The target was the UPF0235 protein Mpop_2087 from Methylorubrum populi.

Target sequence: MTQCPFTPCADGLILAVRLTPRAGRTGLDGVRTEPDGRPILCLRVAAPPVEGAANAALTAFVAKSLGLRKSEVTLVSGETARTKRLHLSGDPQALAARATAWFGGDGPGS

Starting antibody Fv, with heavy chain (HC) and light chain (LC) each numbered sequentially: VH: QVQLVQSGAEVKKPGASVKVSCKASGYTSTINNSNWVRQAPGQGLEWMGEIFFDFNLIYYDEKFQGRVTMTRDTSISTAYMELSRLRSDDTAVYYCARTFNYGGTNLEYWGQGTTVTVSS VL: DIQMTQSPSFLSASVGDRVTITCRASQSIRYWLAWYQQKPEKAPKRLIYKASTLQSGVPSRFSGSGSGTEFTLTISSLQPEDFATYYCQQRFSKNHTFGQGTKLEIK

Co-folded model of the target and the binder:
Amino acid sequence: MTQCPFTPCADGLILAVRLTPRAGRTGLDGVRTEPDGRPILCLRVAAPPVEGAANAALTAFVAKSLGLRKSEVTLVSGETARTKRLHLSGDPQALAARATAWFGGDGPGS
Amino acid sequence: QVQLVQSGAEVKKPGASVKVSCKASGYTSTINNSNWVRQAPGQGLEWMGEIFFDFNLIYYDEKFQGRVTMTRDTSISTAYMELSRLRSDDTAVYYCARTFNYGGTNLEYWGQGTTVTVSS
Amino acid sequence: DIQMTQSPSFLSASVGDRVTITCRASQSIRYWLAWYQQKPEKAPKRLIYKASTLQSGVPSRFSGSGSGTEFTLTISSLQPEDFATYYCQQRFSKNHTFGQGTKLEIK
Repeated sequence: MTQCPFTPCADGLILAVRLTPRAGRTGLDGVRTEPDGRPILCLRVAAPPVEGAANAALTAFVAKSLGLRKSEVTLVSGETARTKRLHLSGDPQALAARATAWFGGDGPGS
Repeated sequence: QVQLVQSGAEVKKPGASVKVSCKASGYTSTINNSNWVRQAPGQGLEWMGEIFFDFNLIYYDEKFQGRVTMTRDTSISTAYMELSRLRSDDTAVYYCARTFNYGGTNLEYWGQGTTVTVSS
Repeated sequence: DIQMTQSPSFLSASVGDRVTITCRASQSIRYWLAWYQQKPEKAPKRLIYKASTLQSGVPSRFSGSGSGTEFTLTISSLQPEDFATYYCQQRFSKNHTFGQGTKLEIK
């Protein structure tokens, strides 16, 4: 059973995200398990919930966090939903390593 | 605290294989990857490959393609590197390293190294 | 594959000196560059990742800069414990290629 909120694909990664807009600050909340058992990356953005602003802030934050250009992060589904899927364009091996370093693990077991 | 403990030193003859293990303790998540790096005596660091625990996502440096196999056992948080058809220039210290995020801080841990000596 | 070239290969300096080591990539790696310190008989220790981000617990006299193809590691005031070999490593591609190393000796 994977705890990972992304899946490798031929030209990158698909990242599952739950987005909270209009937060006090943009940031990473961590990996959580959805009621159906699927892992998801919880993120906050400071942007208002105005027509695409939250989605733009989300893609910009993910791009910055993984060292990608904004064009390398695209919304695949969930344009109007809190649960979204992003495509991260690039080599799956390289991107998986960056993603794991960014949000992987809870740290030491104790 | 996180520790990476590697298997002990090995002395091998040319043509043999060696399998080095690397066990993480103090870390329970499967969201991690293991890198393998070696260092011949008096030489620099040489990256060998990377394996992920959650996926069948493995990549070997071209220099080692066909001779290296990396595996893992997630139930005991252990990664393995096996190098076959050993020759004298495979004599080196072999390290495992893992990178992860802990409390918002990016961290990287290295094992203590495993000396492999290949001699007739 | 992306090749990483360090200069100088060998450096001798005194305590208190400012030391600069450079690393050049054969193609752009954006900012995906790490710096490592290795003392004899020890595993490497990461000092800096993403070109300029200081690893937690590393003294502030260490700093990194650069992007694209050219990167520097600077030690602002050399201390006796900084005697070591230093490596850069690119993490942009699926190969995590190291530079050949720079041996720093204290005069």

All structures, gains, losses and ties described here were predicted by computation rather than measured.

The first candidate changed HC aspartate 54 to asparagine, isoleucine 58 to lysine and tyrosine 102 to glycine. By the score, it was far inferior to the starting design, which remained the current lead. HC Asp54 had hydrogen-bonded to target Thr2, HC Ile58 had grazed target Gln93, and HC Tyr102 had lain against target Asp106, Gly107 and Pro108. Removing that ring may have cost the most, but the candidate could not be placed reliably on the target, so its contacts were unknown.

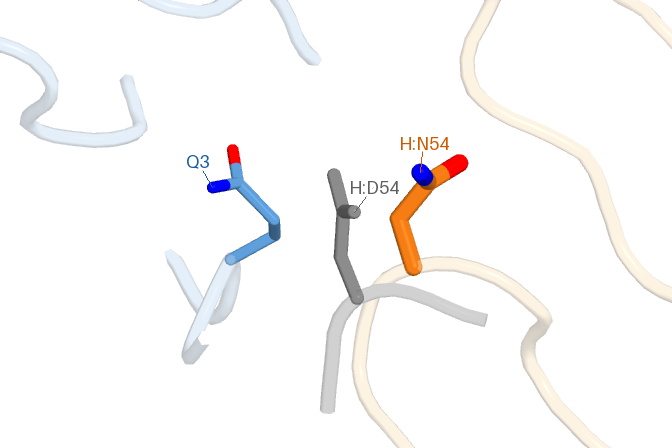
HC aspartate 54 to asparagine near target Gln3, with the old binder laid onto the new pose, the old side chain gray, the new one orange and the target blue. Only one of the repeated predictions is pictured each time, with dashes for its possible hydrogen bonds; some don't hold up in repeat predictions, and the text doesn't count them.

Changing HC phenylalanine 52 to tryptophan and phenylalanine 100 to glycine was predicted to be harmless but no improvement, and the pair was not kept. The larger ring at HC 52 retained target Ala96 and Ala97 and also reached Phe6. HC Phe100 had only skimmed the target, so glycine probably had little to lose. The binder shifted, and HC Leu57 parted from target Gln93.

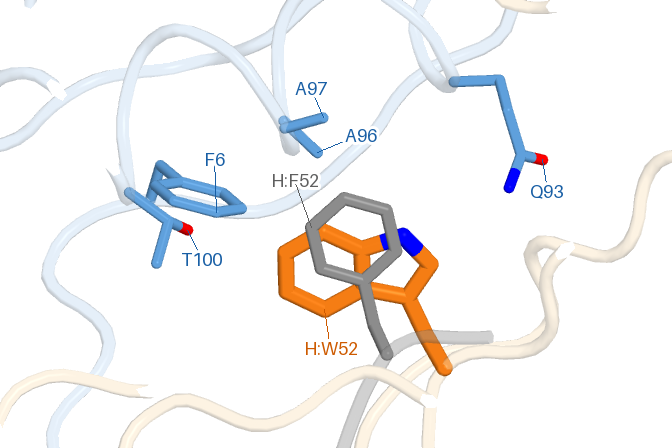
HC phenylalanine 52 to tryptophan among target Phe6, Gln93, Ala96, Ala97 and Thr100.

The next candidate combined HC tyrosine 27 to methionine with LC lysine 94 to arginine. It was predicted to be very harmful and was dropped. HC Tyr27 had rested on target Gly105 and Gly107, while LC Lys94 had touched target Gln93 and formed a salt bridge with Asp91. Arginine keeps the charge but changes its shape, and methionine lacks a flat ring. Without a dependable model of the complex, neither could be singled out.

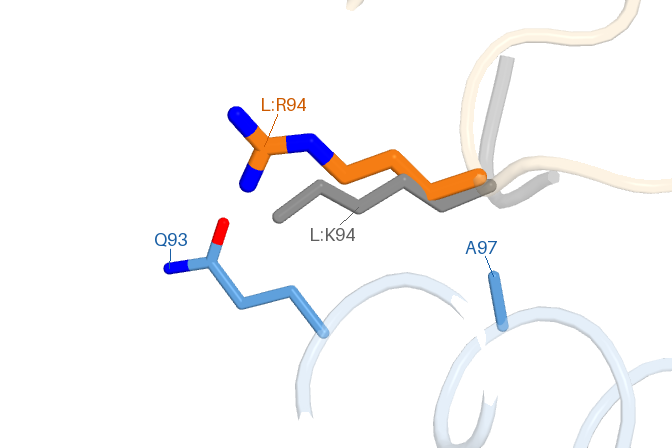
LC lysine 94 to arginine near target Gln93 and Ala97, with the old binder overlaid on the new pose.

HC asparagine 101 to histidine, together with LC tyrosine 31 to histidine, scored about level with the current lead, which stayed. HC Asn101 had hydrogen-bonded to the target backbone at Trp102 and Gly104, whereas histidine bonded at Thr100. LC His31 lost the tyrosine's bonds to the backbone of target Lys64 and Gly67. In the shifted pose, new contacts from HC Thr30 to target Met1 and Thr2 may have compensated.

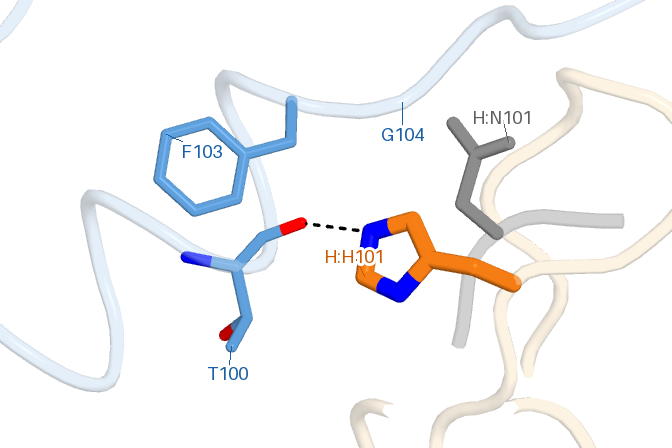
HC asparagine 101 to histidine beside target Thr100, Phe103 and Gly104, with the old binder superimposed.

HC asparagine 101 to histidine was then paired with LC arginine 30 to serine. This candidate was far inferior by the score and was discarded. HC His101 again bonded to target Thr100, but LC Ser30 gave up a salt bridge with target Glu72 and a hydrogen bond to the Gly67 backbone. The binder moved, and HC Glu50 lost its bond to target Gln93. Since the histidine had been tolerated before, losing the arginine seemed the likelier cause in this particular setting.

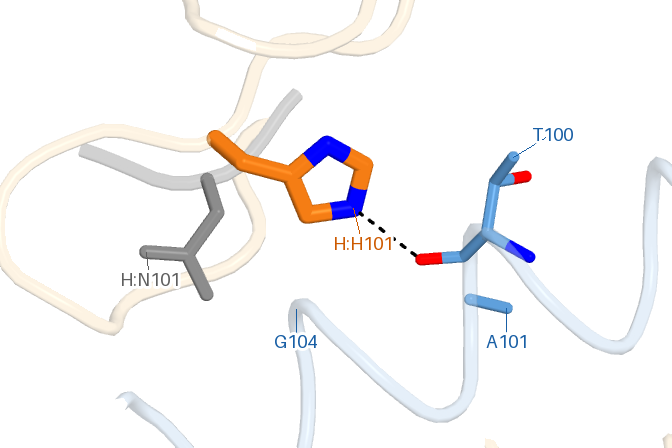
HC asparagine 101 to histidine beside target Thr100, Ala101 and Gly104, with the old binder superimposed.

Substituting HC phenylalanine 52 to tyrosine and phenylalanine 100 to methionine was predicted to be severely harmful, leaving the current lead in place. HC Phe52 had sat against target Ala96 and Ala97, a nonpolar patch where an added hydroxyl might lack a partner. HC Phe100 had made only glancing contact. No trustworthy pose emerged to test that explanation.

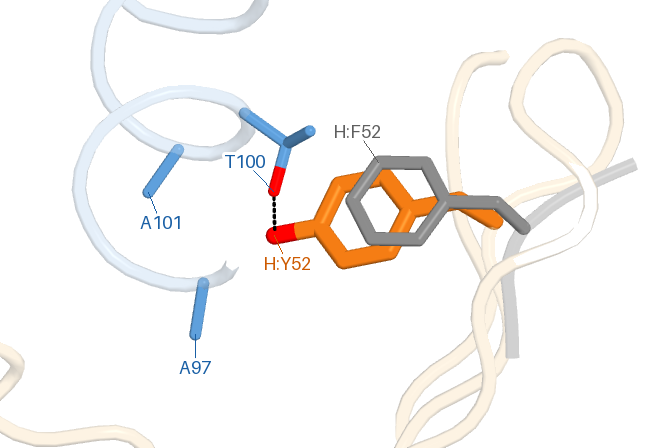
HC phenylalanine 52 to tyrosine near target Ala97, Thr100 and Ala101, with the old binder overlaid.

Another candidate changed HC asparagine 33 to tyrosine and LC tryptophan 32 to phenylalanine. It was superior by the score and became the current lead. LC Phe32 kept the tryptophan's contacts with target Leu66 and Arg98 and exchanged Gly67 for Ala101, while neighbouring LC Tyr31 settled against target Ser65. HC 33 made only marginal contact before and after. The smaller LC ring may therefore have fitted better, although the substitutions were not tested separately.

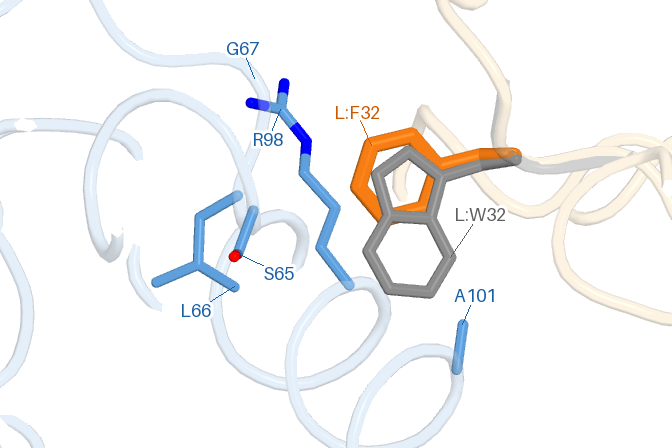
LC tryptophan 32 to phenylalanine among target Ser65, Leu66, Gly67, Arg98 and Ala101, with the old binder overlaid.

On that background, HC leucine 57 to phenylalanine and asparagine 106 to leucine were predicted to be very harmful, and were rejected. HC Phe57 extended the leucine's contacts with target Pro8 and Pro92 to Leu13, Gln93 and Ala96. However, HC Asn106 had hydrogen-bonded to the backbone of target Thr100 and Ala101, which a leucine side chain cannot do. The pose changed, and HC Tyr59 and LC Lys94 left target Gln93. The lost hydrogen bonds may have outweighed the added packing.

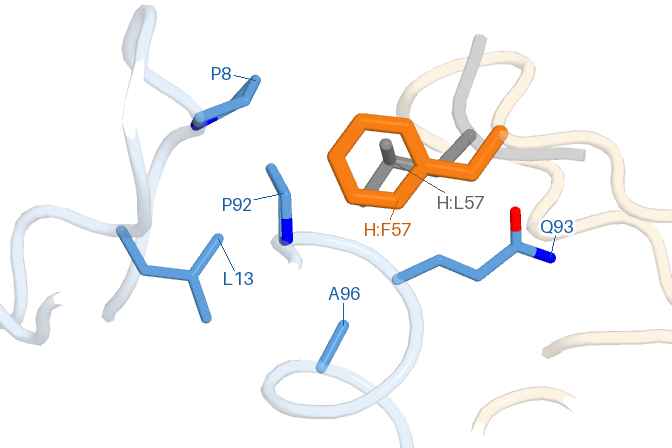
HC leucine 57 to phenylalanine among target Pro8, Leu13, Pro92, Gln93 and Ala96.

The following candidate changed HC leucine 57 to phenylalanine, asparagine 101 to leucine and asparagine 106 to leucine. Inferior by the score, it was set aside. HC Phe57 again covered target Pro8, Pro92, Gln93 and Ala96. In the current lead, HC Asn101 had bonded to the backbone of target Phe103 and Asp106; leucine merely leaned on Thr100 and Phe103. HC Leu106 likewise traded hydrogen bonds for nonpolar contact, apparently a poor exchange along this stretch of backbone.

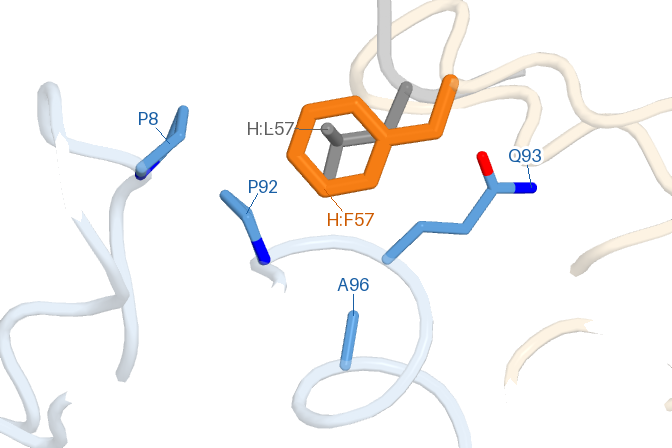
HC leucine 57 to phenylalanine beside target Pro8, Pro92, Gln93 and Ala96.

HC leucine 57 to phenylalanine and asparagine 106 to leucine were also tried with LC arginine 30 to serine. The result was probably inferior by the score and was not adopted. HC Leu106 gained a main-chain hydrogen bond with target Gly105 but still lacked the asparagine's side-chain bonds. LC Ser30 scarcely reached target Gly67, where the arginine had rested. As the binder moved, target Gln93 lost contacts with HC Ile58, HC Tyr59 and LC Lys94 and gained others with HC Glu50 and Phe52.

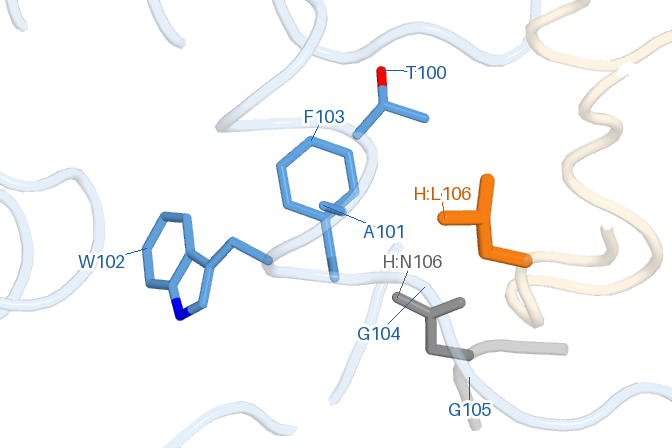
HC asparagine 106 to leucine along target Thr100 through Gly105.

A candidate with HC aspartate 54 to asparagine, HC phenylalanine 100 to glutamate and LC arginine 30 to serine was predicted to be harmless, without displacing the current lead. HC 54 let go of target Thr2, HC 100 left target Asp106, and LC Ser30 only brushed target Lys64 and Gly67. These contacts were perhaps dispensable, or offset in the shifted pose by HC Glu50 and Leu57 closing on target Gln93.

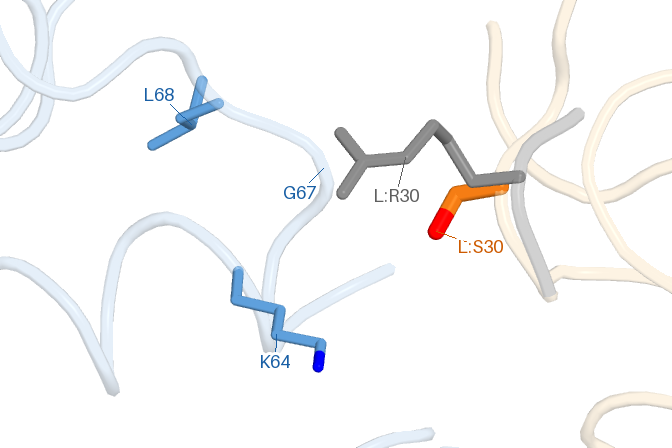
LC arginine 30 to serine near target Lys64, Gly67 and Leu68.

Changing LC arginine 30 to serine and asparagine 95 to arginine left the score essentially unchanged, so the current lead stood. LC 95 had no lasting contact with the target as either residue, and serine loosened the contact with target Gly67. LC Arg30 no longer had its original salt bridge in the current lead, which may explain why its removal was now tolerated.

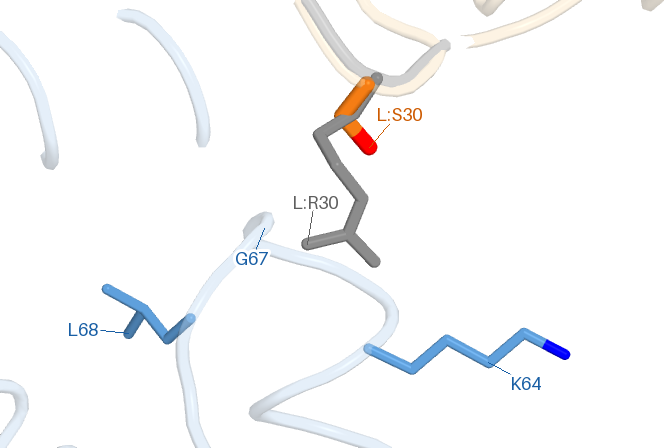
LC arginine 30 to serine, shown with target Lys64, Gly67 and Leu68.

Next came HC phenylalanine 52 to tryptophan, leucine 57 to phenylalanine and threonine 99 to valine. Together they were predicted to be slightly helpful, and all were carried forward. HC Trp52 lay against target Gln93, Ala96 and Ala97, whereas phenylalanine had met Phe6, Ala96 and Thr100. HC Phe57 added target Gln93 and Ala96 to its proline contacts, while HC Val99 lost the threonine's bonds to target Gly105 and Asp106. Broader aromatic packing may have narrowly repaid that loss. HC Tyr59 and LC Lys94 again left target Gln93, suggesting that the earlier setbacks with HC Phe57 owed more to the accompanying Leu106.

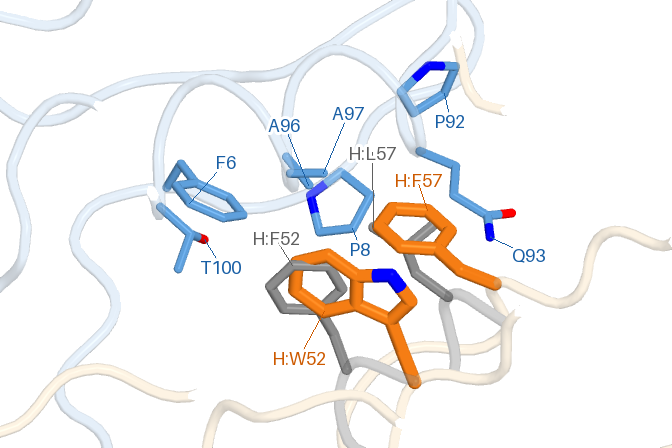
HC phenylalanine 52 to tryptophan and leucine 57 to phenylalanine among target Phe6, Pro8, Pro92, Gln93, Ala96, Ala97 and Thr100.

A further candidate joined HC isoleucine 58 to lysine with LC arginine 30 to serine. It was slightly superior by the score and became the current lead. HC 58 bonded to target Gln93 through its backbone with either side chain. LC Ser30 surrendered the arginine's bond to the target Lys64 backbone and most of its contact with Gly67. Elsewhere, HC Gly104 gained a main-chain bond with target Asp106, but the substituted residues' own contacts did not explain the gain.

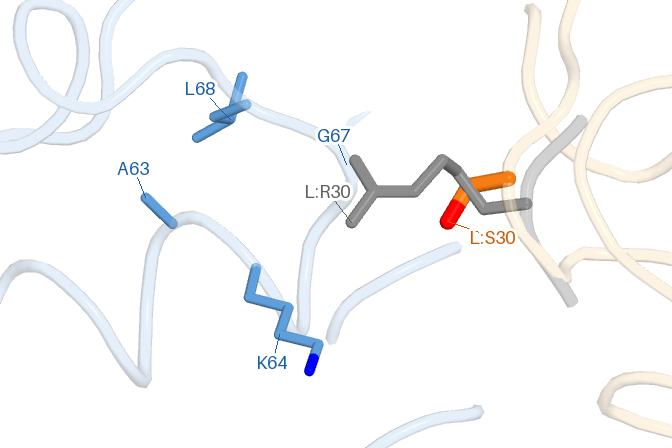
LC arginine 30 to serine beside target Ala63, Lys64, Gly67 and Leu68.

That candidate was the best overall, far superior to the start by the score, and its interface was modelled with confidence. It carried HC Tyr33, Trp52, Phe57, Lys58 and Val99, with LC Ser30 and Phe32.

Final sequence: VH: QVQLVQSGAEVKKPGASVKVSCKASGYTSTINYSNWVRQAPGQGLEWMGEIWFDFNFKYYDEKFQGRVTMTRDTSISTAYMELSRLRSDDTAVYYCARVFNYGGTNLEYWGQGTTVTVSS VL: DIQMTQSPSFLSASVGDRVTITCRASQSISYFLAWYQQKPEKAPKRLIYKASTLQSGVPSRFSGSGSGTEFTLTISSLQPEDFATYYCQQRFSKNHTFGQGTKLEIK

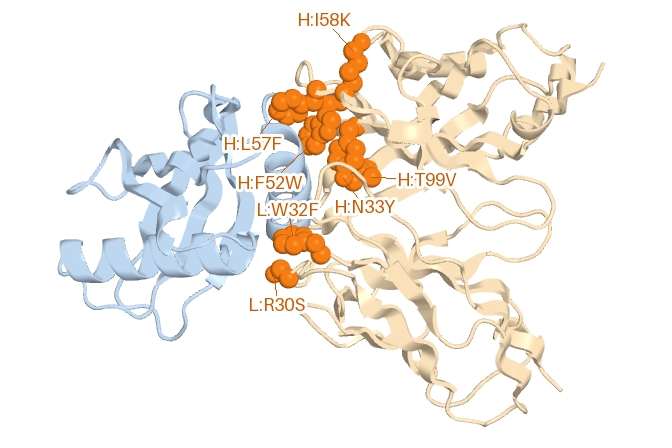
The final complex, with the target pale blue, the binder pale orange and side chains that differ from the start as orange spheres.

The predictions favored aromatic side chains at HC 52, 55 and 57, covering target Cys4, Phe6 and Pro8 and the helix face from Pro92 to Ala97. Phenylalanines at LC 32 and 92 met target Leu66, Gly67 and Arg98. Polar contacts completed this core: HC Glu50 bonded to target Gln93, LC Lys94 paired with target Asp91, and LC Tyr31 reached the target backbone. Beside target Thr100 and Ala101, the models favored keeping asparagine at HC 101 and 106, although only HC Asn101 still hydrogen-bonded there in the final design. Serine sufficed at LC 30 once the arginine's salt bridge was gone.

The most consistent warning was against leucine at HC 106. Glycine at HC 102, tyrosine at HC 52, methionine at HC 27 or 100, leucine at HC 101 and arginine at LC 94 also appeared only in candidates predicted to be harmful. Each came with other substitutions, so the predictions supported avoiding them only tentatively.